Mutating a minibinder against a Bradyrhizobium carrier domain-containing protein

The site on this Bradyrhizobium carrier domain-containing protein posed a mixed chemical problem. It was rich in leucines, which favor burial, but also carried acidic side chains, which are costly to shield from water without a polar partner.

The target sequence was: MPPNTGQTLALVYGCLDEINDLRPPEEAIEKRPDVLLVGEGGSLDSLALTMLILNLERQASKMSGKEISLLDGRELEDNLARFATPAALAELVDEAVGA

The starting binder was: PSLVEQFFSLLDEILEKLLKNIEDPRYRKQVRYYQKFAEYDAKNGLSNVRSYYKTVNELLEYLVDNGAISEKAEEEVEEMLEELKEILEKVMGQ

Folding the sequences together gives this model.
Amino acid sequence: MPPNTGQTLALVYGCLDEINDLRPPEEAIEKRPDVLLVGEGGSLDSLALTMLILNLERQASKMSGKEISLLDGRELEDNLARFATPAALAELVDEAVGA
Amino acid sequence: PSLVEQFFSLLDEILEKLLKNIEDPRYRKQVRYYQKFAEYDAKNGLSNVRSYYKTVNELLEYLVDNGAISEKAEEEVEEMLEELKEILEKVMGQ
């Protein structure tokens, strides 16, 4: 939908780099669109996921000039898949920016 | 209530205590988001109680290091975390 999903995906990867800086190299999260972040086999605990989402909100807000929220006004039970992979996160950010 | 349910109930009480004692909206939002994920996992049986015990202690340390809560609030939450640890030990002993 938005033409800049690839650019937004790069933003997500930058946020993952910040997490990886705090991890041993053997635990580094692969920067792939389909790597699982949340759920069975996912790489992030709830605190790391919280920090990722807040960092994404901050970076997206800077980039867009808008106040971006990825969780406010969303039913988490219906939307957890939106956080499951970097590709899904990039789409969520694009939607929030375009709203 | 099951031991797992008791764990997440007390965890929620801890997070509410933190929210009452944080004025800076940045840190309040962090606690609210963490709470949303904990509530989701508790509801859906995706409960890794050991992981949540570890991460709530890390969250407290982060808030303290950044001056987001007072020493008094920290002490009160640490007492609640001792109770949470006791429940965790019971869950792990089953």

All structures were computed, and each change in binding reflected how a structure prediction model rated the interface, not a measurement. Every variant was made from the current lead, initially the starting binder.

Y33R, in binder helix 2, was predicted to bind far worse. Tyr33 had rested against target Ile53, Leu54, Glu57 and Leu71 and hydrogen-bonded to Glu57 and Ser69. With arginine, the binder could not be placed reliably, suggesting that a positive charge near Glu57 was no substitute for a ring covering nonpolar side chains.

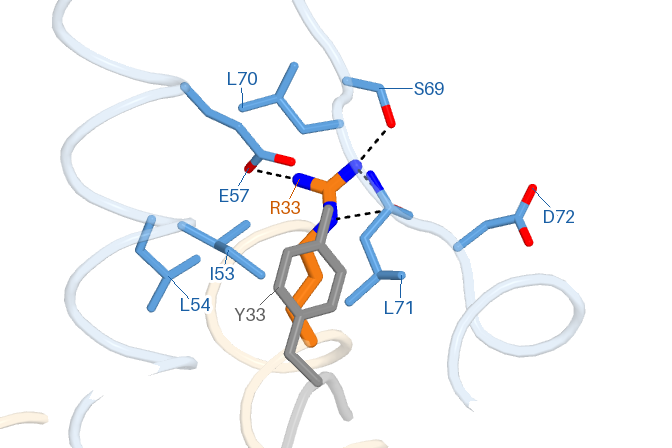
Y33R is shown with the old side chain in gray, the new one in orange and target residues, including Ile53, Leu54, Glu57 and Leu71, in blue. In every panel, a dashed line is a polar contact in that particular model; the description keeps to bonds found in a majority of the models.

F37L and K43R in helix 2, with L59Q in helix 3, were expected to hurt greatly. Phe37 had covered target Leu49, Ile53, Leu71 and Leu76, Lys43 had paired with target Glu77, and Leu59 had touched target Leu47. No dependable complex emerged. Shrinking one hydrophobic side chain and making another polar may both have contributed.

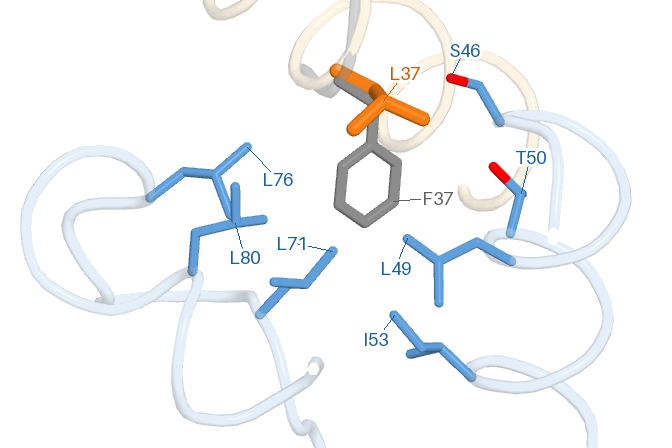
F37L is overlaid on the earlier pose among target Leu49, Ile53, Leu71 and Leu76.

K29F, in helix 2, made predicted binding much worse. Lys29 had lain along target Leu54 and formed a salt bridge with Glu57. The variant's placement was uncertain, plausibly because phenylalanine offered hydrocarbon for the leucine but nothing for the carboxylate.

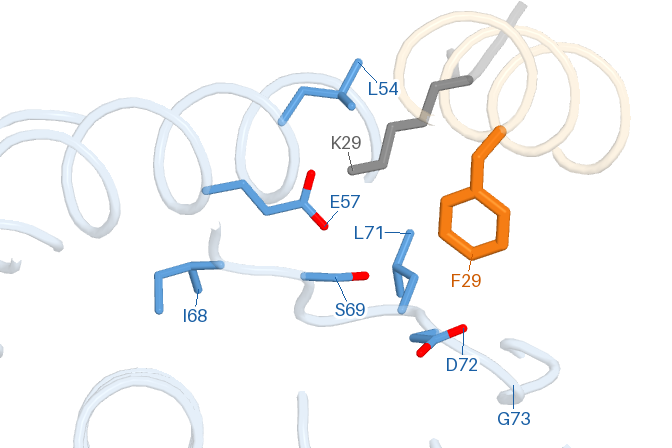
K29F is shown near target Leu54, Glu57 and Asp72.

A variant combining Q30D, Y33W and K43R in helix 2 was predicted to bind far worse. It altered Gln30, which had leaned on target Thr50 and Leu54, along with the hydrogen-bonding Tyr33 and salt-bridging Lys43. No clear binding mode remained. An acid beside a leucine and a bulkier ring without a hydroxyl were both possible causes.

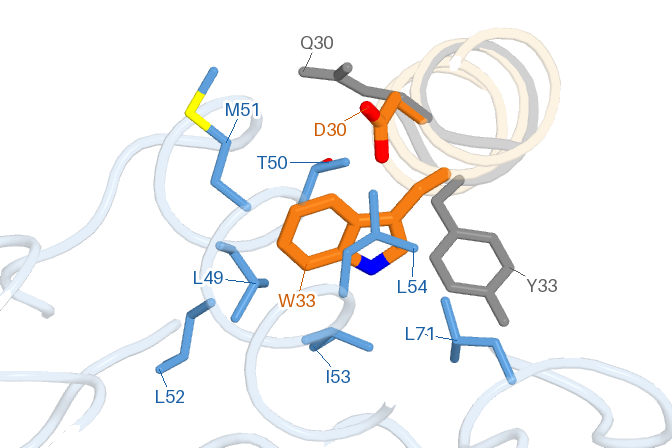
Y33W and Q30D are overlaid on the earlier pose beside target Thr50, Ile53, Leu54 and Leu71.

Together, Y33N, F37R and E58K were expected to hurt severely. In helix 3, E58K reversed a negative charge close to target Asp45, but the other mutations removed two rings that had shared target Ile53 and Leu71. The docking became unreliable, so any electrostatic relief was probably outweighed by lost hydrophobic burial.

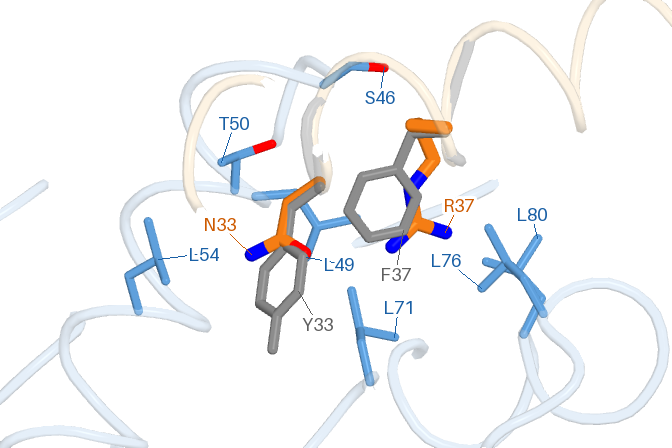
F37R and Y33N are overlaid on the earlier pose near target Leu49, Leu54, Leu71 and Leu76.

E58I alone was predicted to bind worse. Isoleucine removed the like-charge pairing with target Asp45 and reached target Leu47, both apparently favorable changes. Elsewhere, however, binder Arg32 lost its salt bridge to target Asp72, and Tyr33 its hydrogen bond to target Ser69. The local gain may have come at the expense of the wider fit.

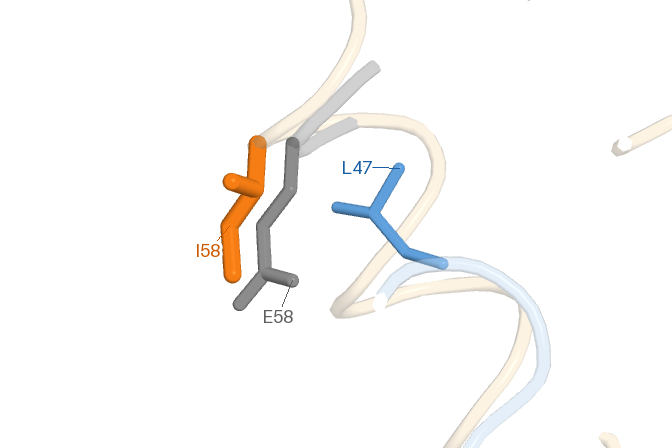
E58I is shown beside target Leu47.

With Q30N, the design was predicted to bind much worse. Asparagine kept the amide of Gln30 on a chain one methylene shorter, yet the model no longer settled on a complex. The shorter chain may have held its polar group awkwardly against target Thr50 and Leu54, although the contacts did not establish this.

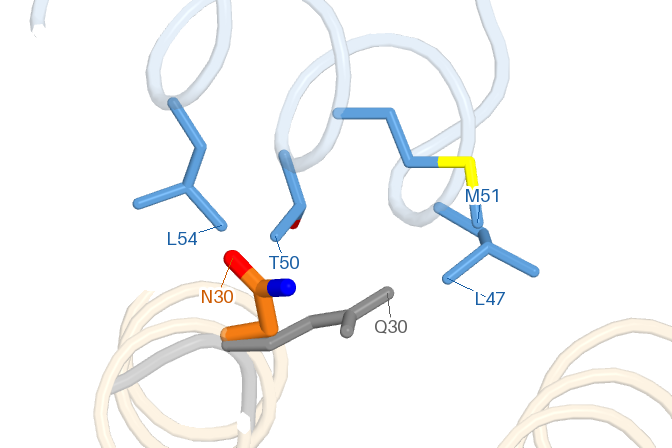
Q30N is overlaid on the earlier pose near target Thr50, Met51 and Leu54.

S51R, in helix 3, was expected to hurt. Ser51 had only grazed target Asp45, whereas arginine lay against it without forming a salt bridge. Binder Lys29 also gained a salt bridge to target Asp72, and Tyr33 gained contact with target Thr50 and Asp72. These additions did not explain the decline.

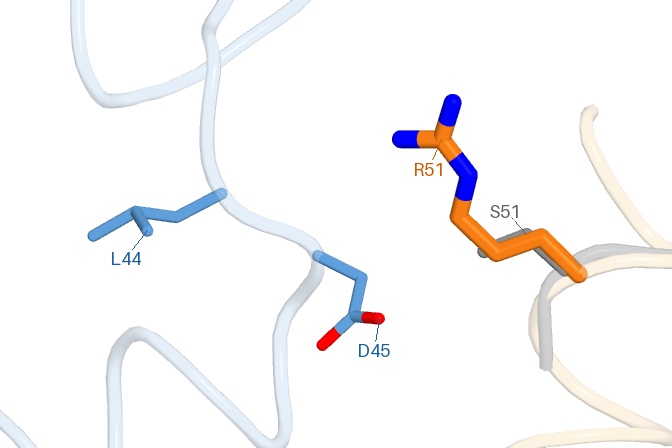
S51R is shown beside target Leu44 and Asp45.

For K29E, predicted binding was far worse. The mutation replaced the positive partner of target Glu57 with another acid, and no trustworthy arrangement was found. Taken with K29F, this suggested that the positive charge of Lys29 mattered.

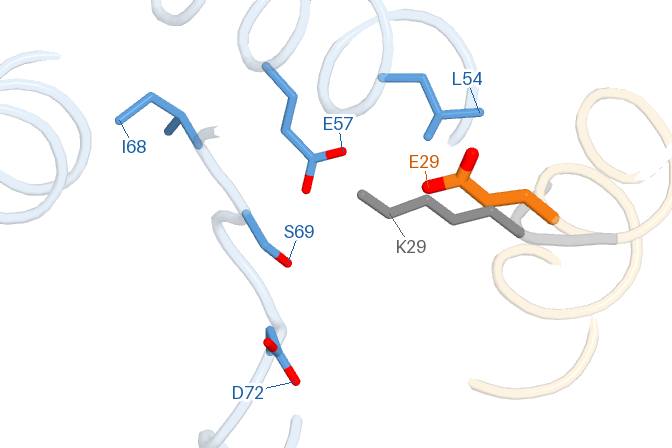
K29E is shown near target Leu54, Glu57 and Asp72.

Q30E and R32E in helix 2, with Y52F in helix 3, were expected to hurt greatly. Arg32 had paired with target Asp72, and Tyr52 had hydrogen-bonded to target Ser46 and rested against it. The variant lacked the tyrosine hydroxyl and brought extra acids toward an acidic site, either of which could have left its position so uncertain.

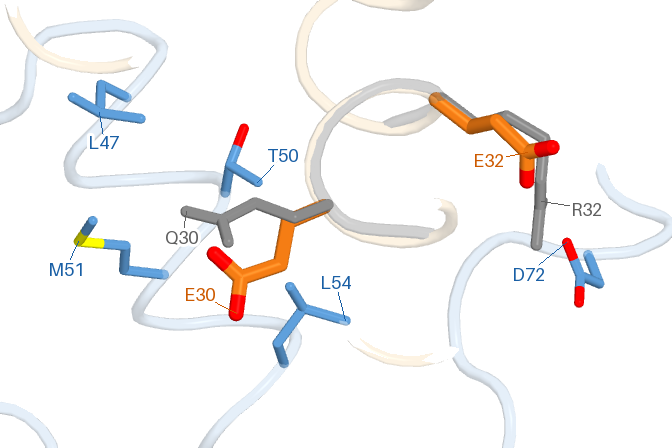
Q30E and R32E are overlaid on the earlier pose near target Thr50, Leu54 and Asp72.

A variant combining Q30A, Y40H and N44Q in helix 2 was predicted to bind better, and became the current lead. Ala30 only brushed target Thr50 and Leu54. His40 kept the tyrosine's contacts with target Leu76 and Glu77 but not Leu80, and binder position 44 had no lasting contact before or after. Removing a polar group beside Leu54 may have helped, but no mutation was isolated.

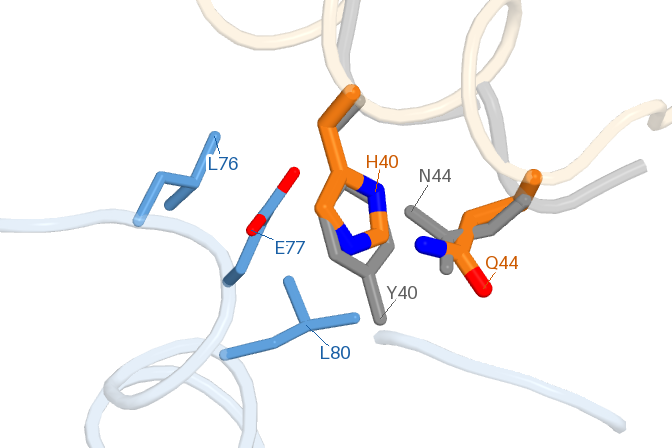
Y40H and N44Q are shown with target Leu76, Glu77 and Leu80.

H40Y, I87L and G93A together left predicted binding about the same and were not kept. The restored tyrosine regained target Leu80, while binder positions 87, in helix 4, and 93, in a loop, stayed without consistent contacts. Either ring therefore seemed acceptable at position 40, unless the other mutations masked a difference.

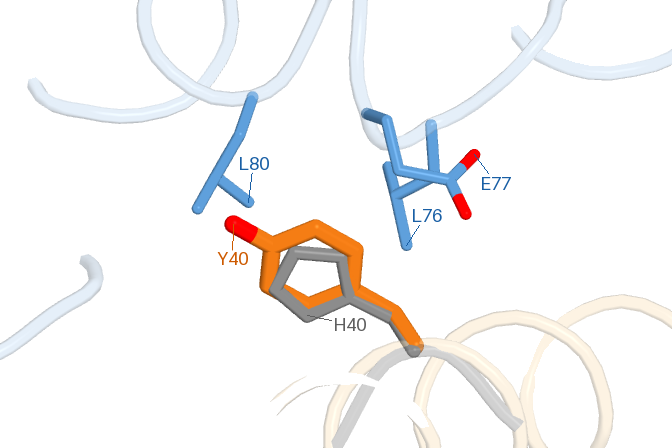
H40Y is shown with target Leu76, Glu77 and Leu80.

F37R by itself was expected to hurt severely. Phe37 had nestled among target Leu49, Ile53, Leu71 and Leu76, and the arginine variant had no convincing docked position. These side chains offer no partner for a buried charge, which probably made arginine a poor fit despite the target's many acids.

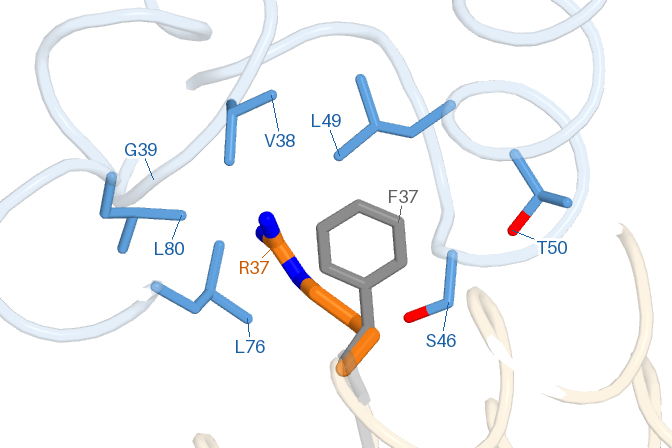
F37R is overlaid on the earlier pose near target Leu49, Thr50, Leu76 and Leu80.

Y33K was predicted to bind far worse. The ring spanning target Ile53, Leu54 and Leu71 was gone, as were its hydrogen bonds, and the complex was poorly defined. As with arginine, a flexible cation apparently could not replace tyrosine's flat surface and hydroxyl.

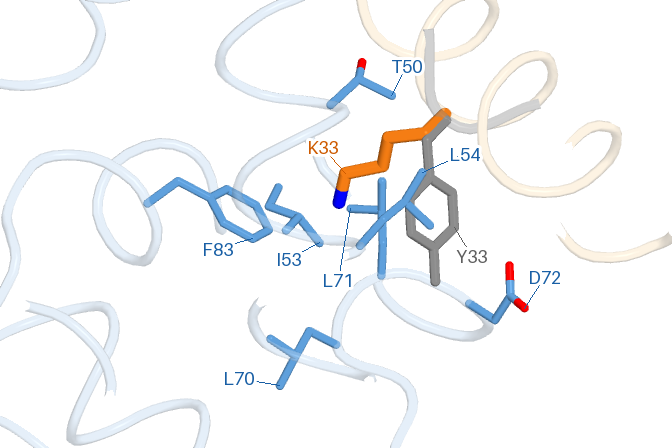
Y33K is shown among target Ile53, Leu54, Leu71 and Asp72.

Q35R, in helix 2, was expected to help, and joined Q30A, Y40H and N44Q in the current lead. Neither glutamine nor arginine touched the target consistently, so direct contacts did not explain the gain. Longer-range attraction to the acidic target or a steadier helix were possibilities.

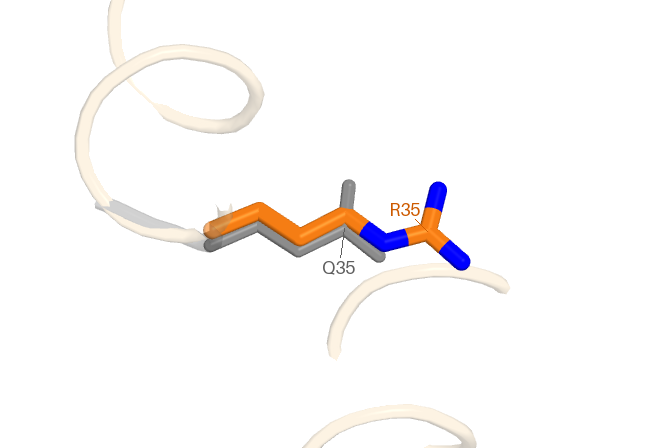
Q35R is shown with no target residue close enough to be drawn.

With Y33L, K36A and L59I, predicted binding became much worse. In the current lead, Tyr33 also reached target Asp72, Lys36 in helix 2 lay against target Leu71, and Leu59 met target Leu47. The variant could not be positioned with confidence. All the replacements were nonpolar, suggesting that hydrophobicity was insufficient without suitable shape and polar groups.

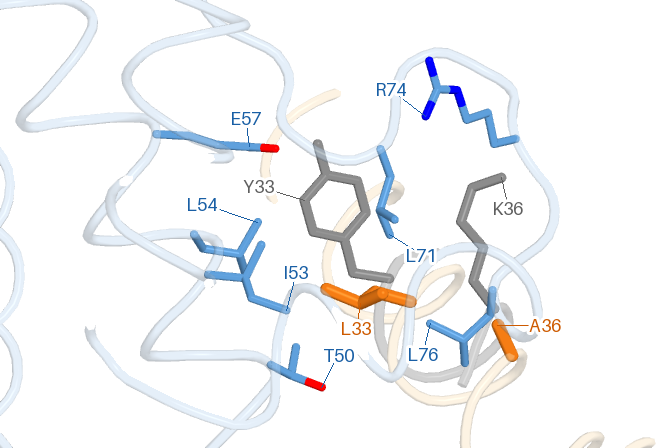
Y33L and K36A are shown near target Ile53, Leu54, Glu57 and Leu71.

K29H, Q44N and Y52H were together expected to hurt greatly. Lys29 had bridged to target Glu57, Gln44 had skimmed target Asp78, and Tyr52 had rested on target Ser46. No reliable complex resulted. Histidine is mostly neutral, so a lost salt bridge would fit the other results at position 29, though the accompanying mutations may have contributed.

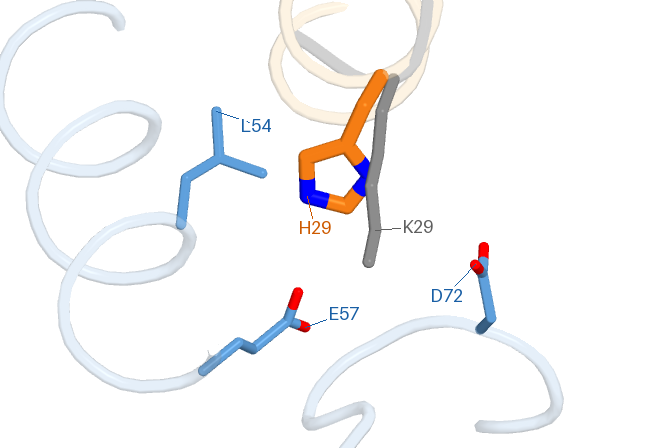
K29H is overlaid on the earlier pose near target Leu54, Glu57 and Asp72.

The best design overall carried Q30A, Q35R, Y40H and N44Q. It was predicted to bind far better than the start, with a confidently modelled interface.

Its sequence was: PSLVEQFFSLLDEILEKLLKNIEDPRYRKAVRYYRKFAEHDAKQGLSNVRSYYKTVNELLEYLVDNGAISEKAEEEVEEMLEELKEILEKVMGQ

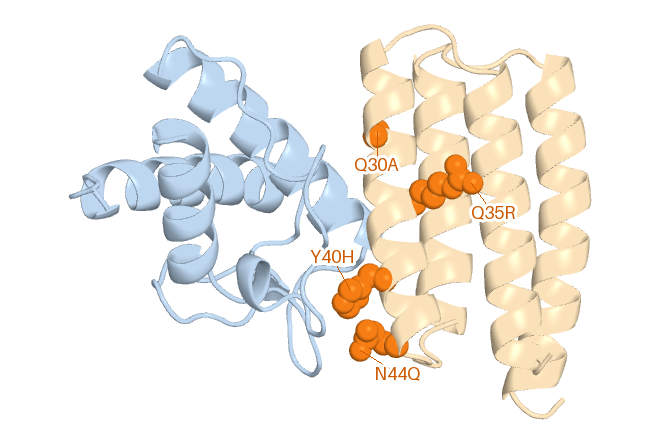
The final complex is shown with the target in pale blue, the binder in pale orange and the mutated side chains as orange spheres.

The predictions favored an aromatic core on binder helix 2. Tyr33 covered target Ile53, Leu54 and Leu71 while hydrogen-bonding to Glu57 and Ser69, and Phe37 finished among target Leu49, Leu71, Leu76 and Leu80. Beside them, positive Lys29 and Arg32 paired with target Glu57 and Asp72, respectively. The preferred design had a small alanine at position 30, arginine outside the contact surface at 35, and a ring at 40, where histidine ultimately met target Leu76 and Leu80 and hydrogen-bonded to the backbone of Glu77 and Asp78.

Binder Tyr34, Tyr52, Thr55 and Leu59 covered the target's Asp45 to Leu47 stretch, with binder Lys54 bridging to Asp45 and Tyr62 resting on target Met51, although none of these was mutated alone. The predictions disfavored replacing either core ring, removing the positive charge at 29, and placing asparagine, or possibly an acid, at 30. They also disfavored arginine at 51 and isoleucine at 58, even though each added a contact.